# Designing a minibinder against Spx

Our target is the bacterial regulatory protein Spx.

Target sequence: MKVLFIEYPKCSTCQKAKKHLLSLGVEVEARHIVEDTPSVEELTAWWKRSGLPLKKFFNTSGNLYKELHMKERLPLMSEEEQLKLLSEHGMLIKRPLLVTEQVVLVGFKEENYTNLCSQS

Starting binder sequence: LLYYYLLYNYYEYQLEQLQEADDNNIEAAARGEGTQAEHEREFQRIWRQKEILWERQRIIRRIIRALA

The predicted pose of the binder on its target:
């Protein structure tokens, strides 16, 4: 199985997630969330594949989320506006993202990564 | 069983606080605030604390599975 791993390399959660992912023996293609930020088209496809509310794709712990007043703004924004904003600011995107052909995982939960590999 | 779900969520809350600290450290480094050594020490502190909390959650998940 080959997976796309969208990360910020200096983030401790991303480093722990990558370590866990590699221990599961999958082939990993890593991509930097800021230097190679996902496009609107990619984020749209991944959001739909995830089955999650779009708000789960926002990094609520980051300074940019707070500076842009996103807690108050998100309910007033269209999904198209939200996706465009995420594509413009890699640090605003919840990380890491694990992207496969069938599944998209947002953020790191060890059990969810492990369960993905047990699908075999 | 309820006790273990509450404890798991308490650790989840602590992990969220550590993630906020991690983002603050990353963003401060990007702004040139403080020294590289200070940012590395904070990274290692967060790393170690996350390892502890994730291990606790792993144990609790096993207990919950055994009780279900």
């Amino acid at each position: 199985m080959k997976v796309l791993f969208i990360e910020y390399p200096k983030c401790s959660t991303c480093q722990k997630a990558k370590k866990h992912l590699l221990s599961l023996g999958v082939e990993v293609e890593a991509r930097h969330i800021v230097e190679d930020t996902p496009s609107v088209e990619e984020l749209t496809a991944w959001w739909k594949r995830s089955g999650l509310p779009l708000k789960k794709f926002f990094n609520t712990s980051g300074n940019l989320y707070k500076e842009l007043h996103m807690k108050e703004r998100l309910p007033l924004m269209s999904e198209e506006e939200q996706l465009k904003l995420l594509s413009e600011h890699g640090m605003l995107i919840k990380r890491p993202l694990l992207v496969t052909e069938q599944v998209v995982l947002v953020g790191f939960k060890e059990e969810n990564y492990t369960n993905l590999c047990s699908q075999s | 069983l309820l006790y273990y779900y509450l404890l798991y969520n308490y650790y989840e809350y602590q992990l969220e606080q550590l993630q906020e600290a991690d983002d603050n450290n990353i963003e401060a480094a990007a702004r040139g605030e403080g020294t590289q050594a200070e940012h590395e020490r904070e990274f290692q502190r967060i790393w170690r604390q996350k390892e502890i909390l994730w291990e606790r959650q792993r144990i609790i998940r096993r207990i919950i599975r055994a009780l279900a």

Every structure and binding effect here is a computed prediction, and nothing has been measured.

## The surfaces around target Ser12 and Ser61

Let's begin with Asp22→Asn and Phe43→Thr in the binder. Asp22 hydrogen-bonds to target Ser12, while Phe43 rests against target Ser12 and Gln15. Predicted binding is greatly reduced, and the model can no longer place the binder with confidence. We have removed a charge and an aromatic ring together, so either loss could be responsible.

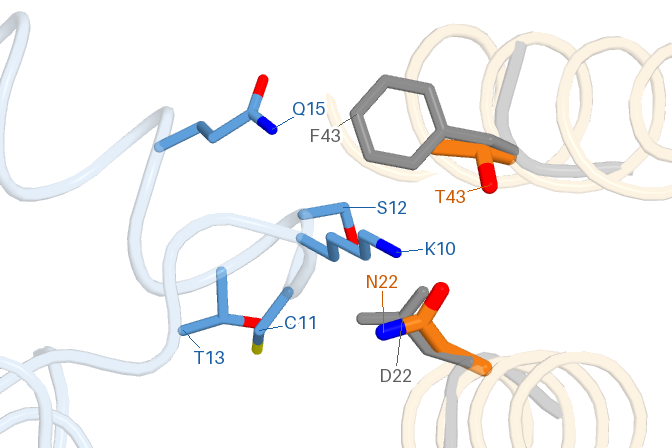
Asp22→Asn and Phe43→Thr are overlaid on the earlier pose near target Ser12 and Gln15, with old side chains gray, new ones orange and target residues blue. Only one of the repeated predictions is pictured each time, with dashes for its possible hydrogen bonds; the discussion ignores those that don't recur across predictions.

Back on the starting binder, take Asp23→Asn and Glu27→Gln. Asp23 forms a salt bridge with target Arg95 and hydrogen bonds to target Asn59, Ser61 and Gly62. Glu27 hydrogen-bonds to the backbone of target Asn63. The pair is predicted to be highly deleterious, and no reliable complex emerges. Since amides roughly preserve the shapes of these acids, at least one charge probably matters.

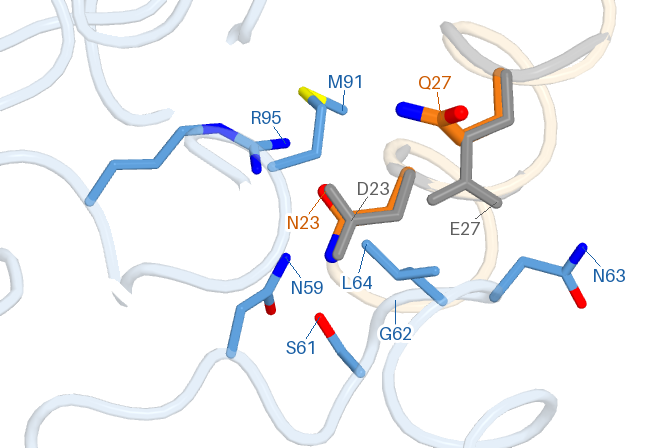
Asp23→Asn and Glu27→Gln appear on the earlier pose beside target Asn59, Asn63 and Arg95.

Now consider Ile26→Asp with Glu27→His. The binder's isoleucine lies against target Tyr8, Lys10 and Cys11, and its glutamate meets target Asn63. By the model, this design is far less likely to bind. It has no dependable pose to inspect. Burying a charge where a hydrocarbon sat could be costly, but so could the histidine.

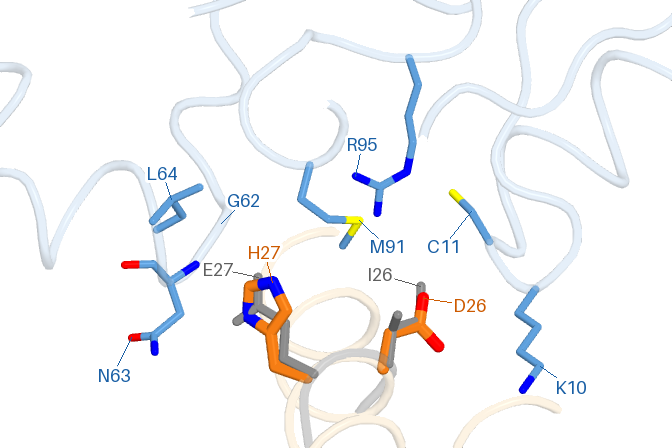
Ile26→Asp and Glu27→His are superimposed on the earlier pose near target Cys11, Asn63 and Met91.

On the binder's second helix, we have Arg41→Gln and Phe43→Asp. Arg41 has no lasting partner, whereas Phe43 touches target Ser12 and Gln15. Predicted binding is much weaker, with the binder's placement uncertain. Losing the ring is the likelier cause, given its contacts, though neither substitution is tested alone.

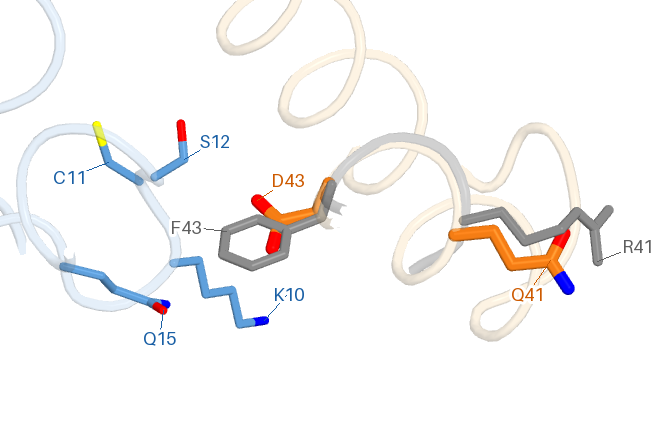
Phe43→Asp and Arg41→Gln are laid onto the earlier pose, with target Lys10, Ser12 and Gln15.

What about Asp23→Ser with Arg31→Thr? Binder Asp23 links target Arg95 to the target's Ser61 loop, and binder Arg31 only grazes target Asn63. These substitutions are predicted to weaken binding severely, leaving no convincing pose. Serine may be too short, and lack the charge, to replace aspartate, although the threonine could contribute too.

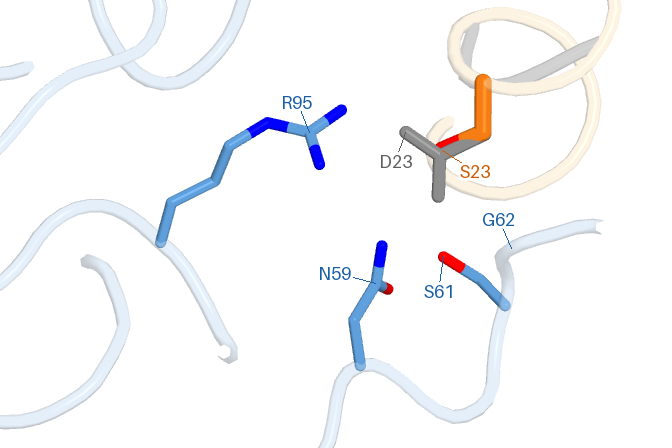
Asp23→Ser is overlaid on the earlier pose among target Asn59, Ser61, Gly62 and Arg95.

## Both helices along the target's Lys10 to Lys16 stretch and neighboring loop

The next design makes one substitution, Glu40→Asp, at a binder position with no persistent target contact. Predicted binding is essentially unchanged. The shorter acid finds no steady partner either, which plausibly explains the indifference. The starting sequence remains the best design so far.

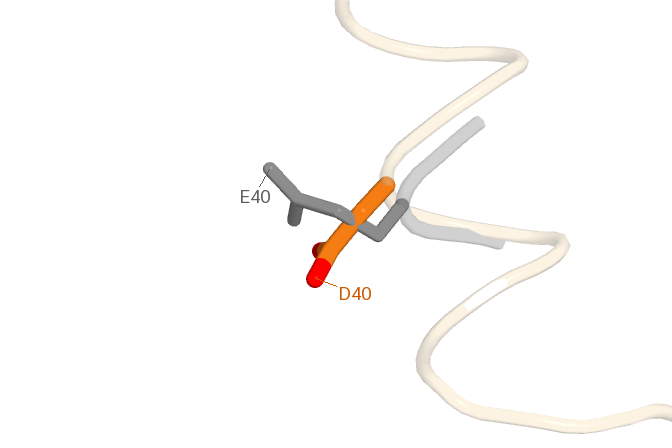
Glu40→Asp is shown with no target residue near enough to draw.

Now we pair Asp22→Glu with Trp47→Tyr. Binder Asp22 hydrogen-bonds to both the side chain and backbone of target Ser12, and binder Trp47 leans on target Gln15 and Lys16. Predicted binding is improved, and we carry both forward. Glu22 keeps those hydrogen bonds and also reaches target Cys11, while Tyr47 settles against target Ser12. Elsewhere, binder Glu20 picks up target Ser61 and Gly62, and binder Ile26 meets target Met91. The binder may be seated better overall, but we can't credit either substitution separately.

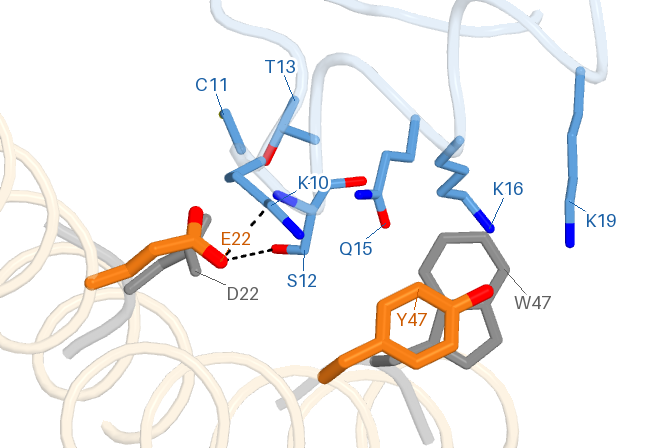
Asp22→Glu and Trp47→Tyr face target Cys11, Ser12, Gln15 and Lys16.

To that binder we add Glu27→Asp and Phe43→Met. Here Glu27 hydrogen-bonds to the backbone of target Asn63 and Leu64, and Phe43 touches target Lys10. Predicted binding is sharply reduced, and the model offers no trustworthy arrangement. The shorter acid may fall short of the backbone, or methionine may be a poor stand-in for a flat ring.

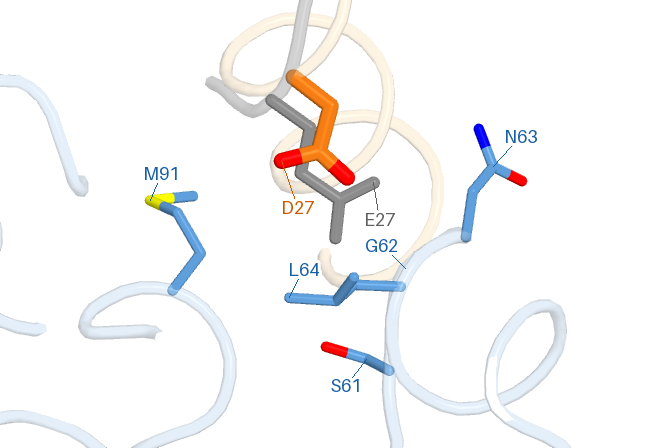
Glu27→Asp is placed on the earlier pose beside target Gly62, Asn63 and Leu64.

Take Asp23→Glu alone. In the best design so far, this aspartate hydrogen-bonds to target Asn59 and Ser61 and pairs with target Arg95. The substitution is predicted to be deleterious. Glutamate retains the bonds to Asn59 and Arg95 but trades target Ser61 for contact with Gly62, and binder Gln19 loses its hydrogen bond to target Thr13. With the charge preserved, the extra length seems to be the problem.

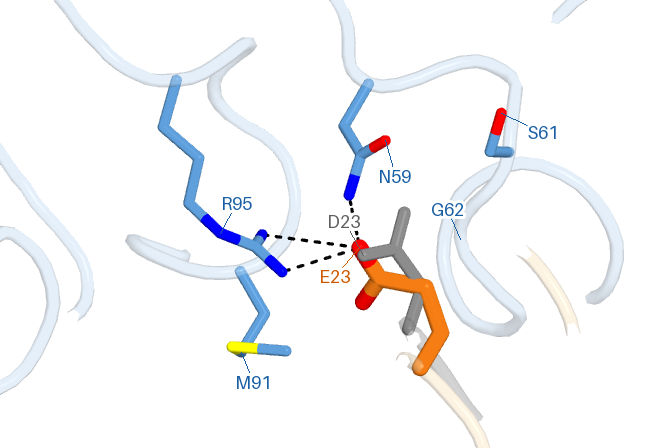
Asp23→Glu sits among target Asn59, Ser61, Gly62 and Arg95.

Next come Glu40→Asp and Lys50→Ala. Binder Glu40 now has a salt bridge to target Lys10, and binder Lys50 hydrogen-bonds to target Ser12 and Thr13. Predicted binding is stronger, making this the best design so far. Asp40 keeps the bridge, Ala50 hardly reaches target Ser12, and binder Gln19 and Glu20 gain hydrogen bonds to target Ser61. Perhaps removing the lysine lets the first helix settle against that loop. Glu40→Asp looked neutral earlier, but had no partner then, so the credit stays uncertain.

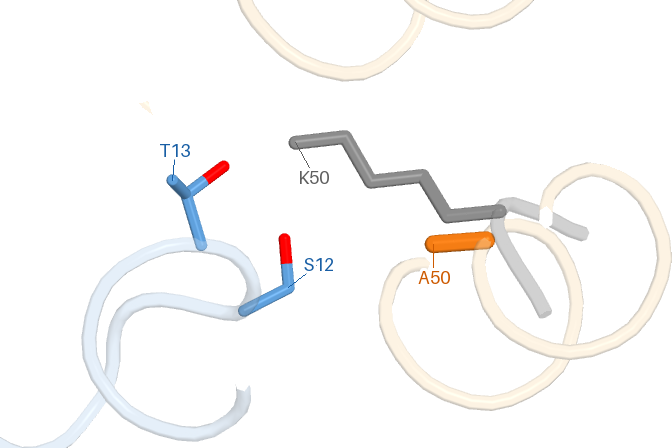
Lys50→Ala lies opposite target Ser12 and Thr13.

How does Asp23→Glu fare in this updated binder? The aspartate still engages target Asn59, Ser61 and Arg95, and also touches target Met91. Predicted binding is reduced. Glutamate holds the salt bridge but loses both hydrogen bonds, and the backbones of binder Gln19 and Glu20 let go of target Ser61. Again, the longer acid appears to fit less well.

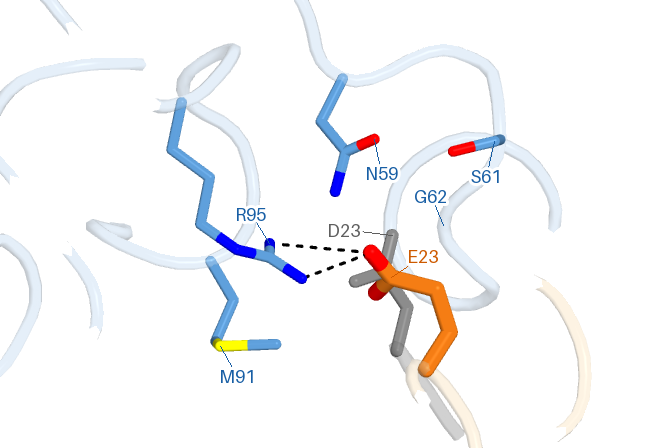
Asp23→Glu is shown with target Asn59, Ser61, Met91 and Arg95.

Farther along the second helix, Trp54→Asp replaces a binder ring that lies against target Ser12 and Lys16. This is predicted to weaken binding greatly. Asp54 forms a salt bridge with target Lys16, but binder Gln19 and Glu20 lose hydrogen bonds to target Ser61. A new charge pair apparently cannot replace the broad packing surface of tryptophan.

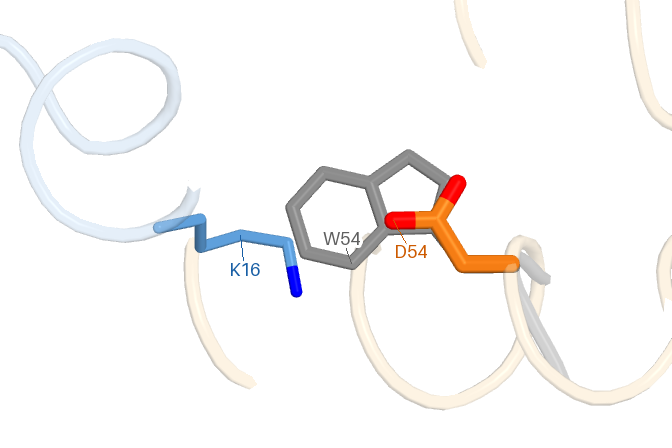
Trp54→Asp appears beside target Lys16, with the old binder laid onto the new pose.

## The binder's first helix, facing target Ser12, Asn63 and Met91

Consider Glu27→Phe with Tyr47→Trp. Binder Glu27 hydrogen-bonds to the backbone of target Asn63 and Leu64, while binder Tyr47 touches target Ser12 and hydrogen-bonds to target Lys19. The model finds this design much less likely to bind and gives it no secure position. Tryptophan was accommodated in the starting binder, so suspicion leans toward the bulky phenylalanine, without proof.

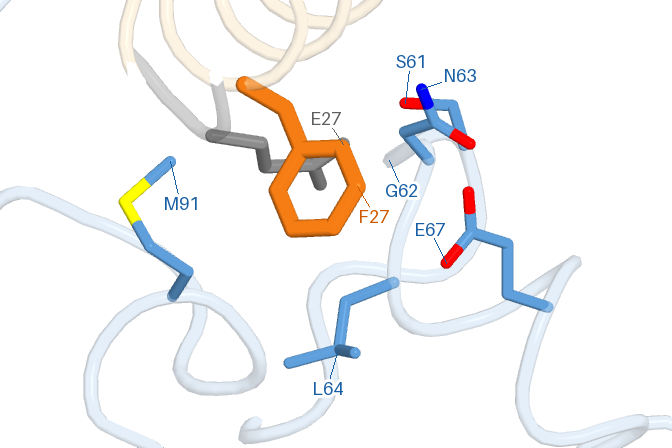
Glu27→Phe is drawn near target Asn63, Leu64 and Glu67.

Glu27→His changes that same backbone-binding glutamate by itself. Predicted binding is far weaker. Histidine still touches target Asn63 and Leu64 but makes neither backbone hydrogen bond, and bonds from binder Gln19 and Glu20 to target Ser61 disappear. An acid suits the exposed backbone NH groups at the start of a helix, and a rigid ring may offer neither that pairing nor a comfortable fit.

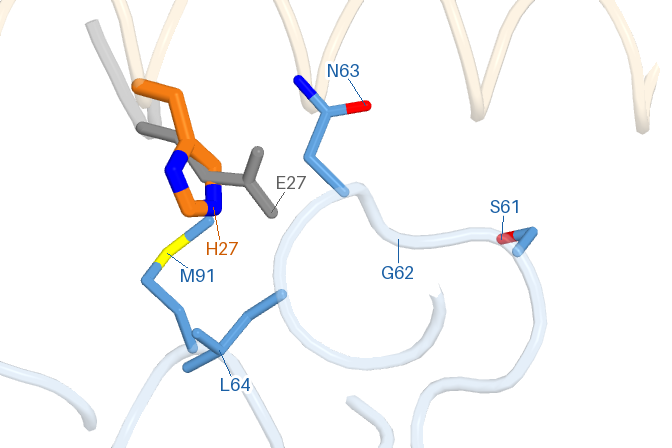
Glu27→His faces target Gly62, Asn63 and Leu64.

Now take Glu22→Ile, where the binder's glutamate touches target Cys11 and hydrogen-bonds to target Ser12. The substitution is predicted to be strongly deleterious, and no well-defined complex results. A likely reason is that isoleucine's side chain cannot accept the hydrogen bonds that both aspartate and glutamate make here.

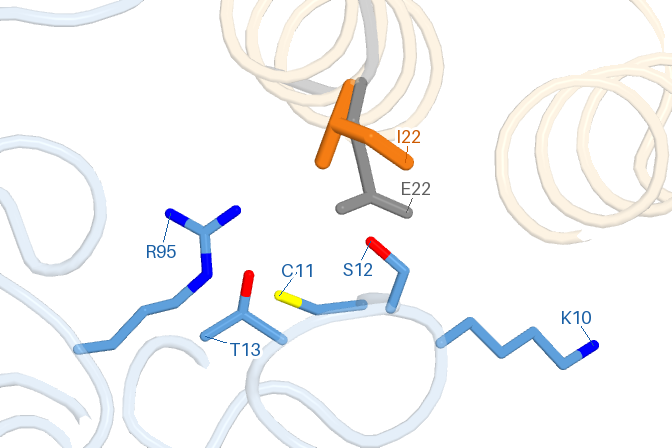
Glu22→Ile is overlaid on the earlier pose near target Cys11, Ser12 and Thr13.

With Ala30→Leu, we change a binder residue that has no regular contact with the target. This is predicted to be beneficial, and we keep it. Leucine reaches target Val34 and Met91. It probably helps by covering hydrophobic surface that alanine is too small to reach, while leaving the other contacts in place.

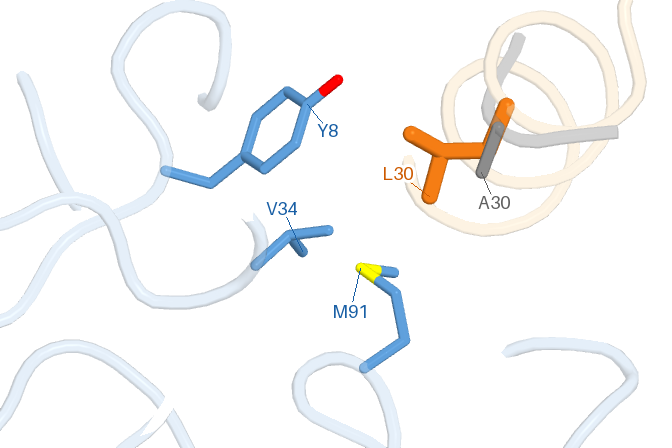
Ala30→Leu is shown with target Tyr8, Val34 and Met91.

One helical turn away, Ile26→Phe replaces a binder side chain nestled against target Tyr8 and Met91. Predicted binding is greatly reduced. Phenylalanine touches the same partners, yet binder Gln19 and Glu20 lose hydrogen bonds to target Ser61. The local contacts don't explain the result, though the stiff ring may nudge the helix out of place.

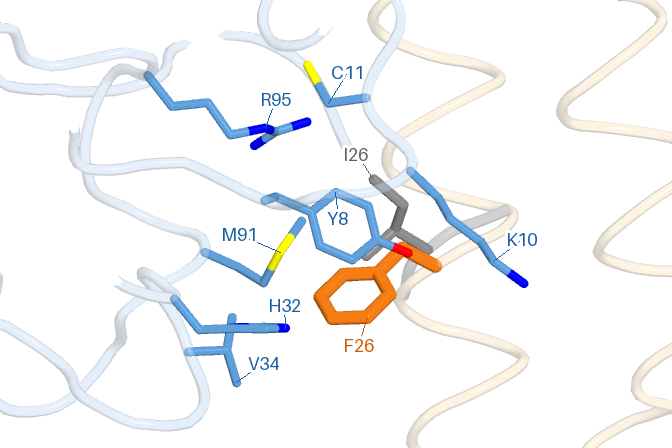
Ile26→Phe sits among target Tyr8, Cys11, Val34 and Met91.

Let's combine Asp23→Glu with Ala50→Lys. Binder Asp23 contacts target Asn59, Ser61, Met91 and Arg95, and binder Ala50 just brushes target Ser12. Together they are predicted to weaken binding. Lysine regains its hydrogen bonds to target Ser12 and Thr13. Glu23 keeps the salt bridge, but its hydrogen bond to target Ser61 goes, as do those from the backbones of binder Gln19 and Glu20. This resembles Asp23→Glu alone, so we can't tell whether lysine adds a cost.

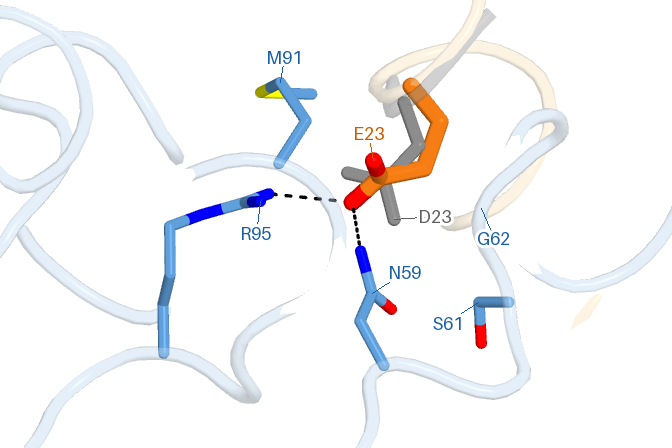
Asp23→Glu appears beside target Asn59, Ser61, Gly62 and Arg95.

Now consider Ile26→Met with Glu27→Leu. Binder Ile26 rests on target Tyr8 and Met91, and binder Glu27 hydrogen-bonds to target Asn63 and Leu64. The pair is predicted to be roughly neutral and is not carried forward. Met26 adds contacts with target Cys11 and Arg95, Leu27 lies against target Asn63 and Leu64, and binder Asn24 gains a hydrogen bond to the backbone of target Asn63. These gains may offset the loss of glutamate's hydrogen bonds.

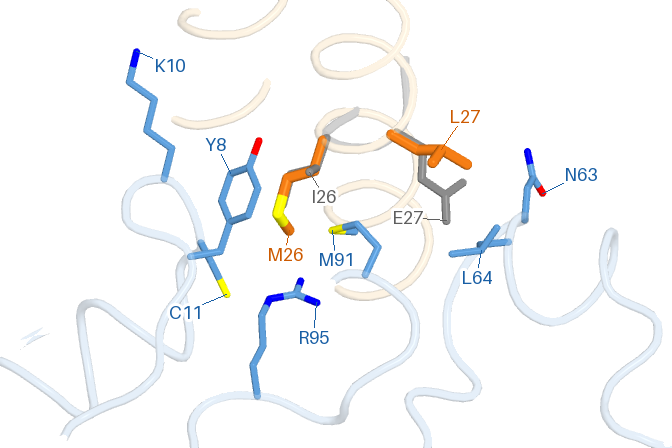
Ile26→Met and Glu27→Leu face target Tyr8, Asn63, Leu64 and Met91.

## The interface as a whole

The best design overall carries Asp22→Glu, Ala30→Leu, Glu40→Asp, Trp47→Tyr and Lys50→Ala. Its predicted binding is much stronger than that of the starting binder, and its interface is modelled with confidence.

Final binder sequence: LLYYYLLYNYYEYQLEQLQEAEDNNIEAALRGEGTQAEHDREFQRIYRQAEILWERQRIIRRIIRALA

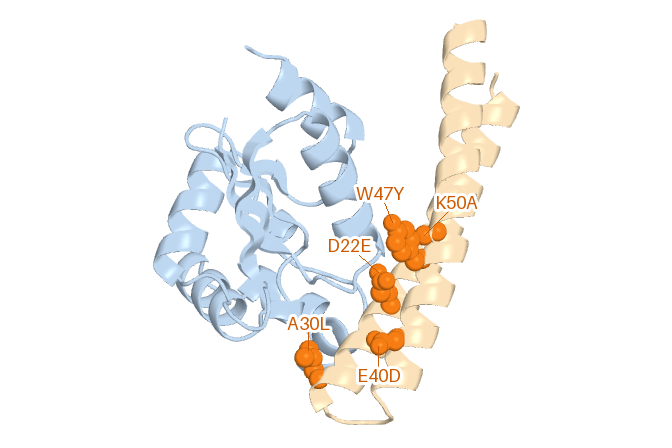
The whole final complex shows the target in pale blue and the binder in pale orange, with side chains that differ from the start as orange spheres.

So what does Spx want from a binder? The predictions favor a first helix with precisely placed acids. Binder position 22 suits an acid that hydrogen-bonds to target Ser12. Position 23 favors aspartate specifically, joining target Asn59, Ser61 and Arg95, with binder Gln19 and Glu20 also holding target Ser61. Glutamate at binder position 27 suits the backbone of target Asn63 and Leu64, although leucine is tolerated alongside binder Met26.

Beside those acids, the predictions favor aliphatic side chains, with binder Ile26 and Leu30 covering target Tyr8, Val34 and Met91. On the second helix, they favor keeping Trp54 against target Lys16. Support for binder Phe43, Tyr47 and a small residue at 50 is less direct, because it comes only from paired substitutions.

The predictions argue against lengthening or neutralizing binder Asp23, putting isoleucine at 22, placing rings at 26 or 27, and trading the second helix's contacting aromatics for acids. They favor adding hydrophobic contact where there is room for it, while preserving the hydrogen bonds around target Ser12 and Ser61.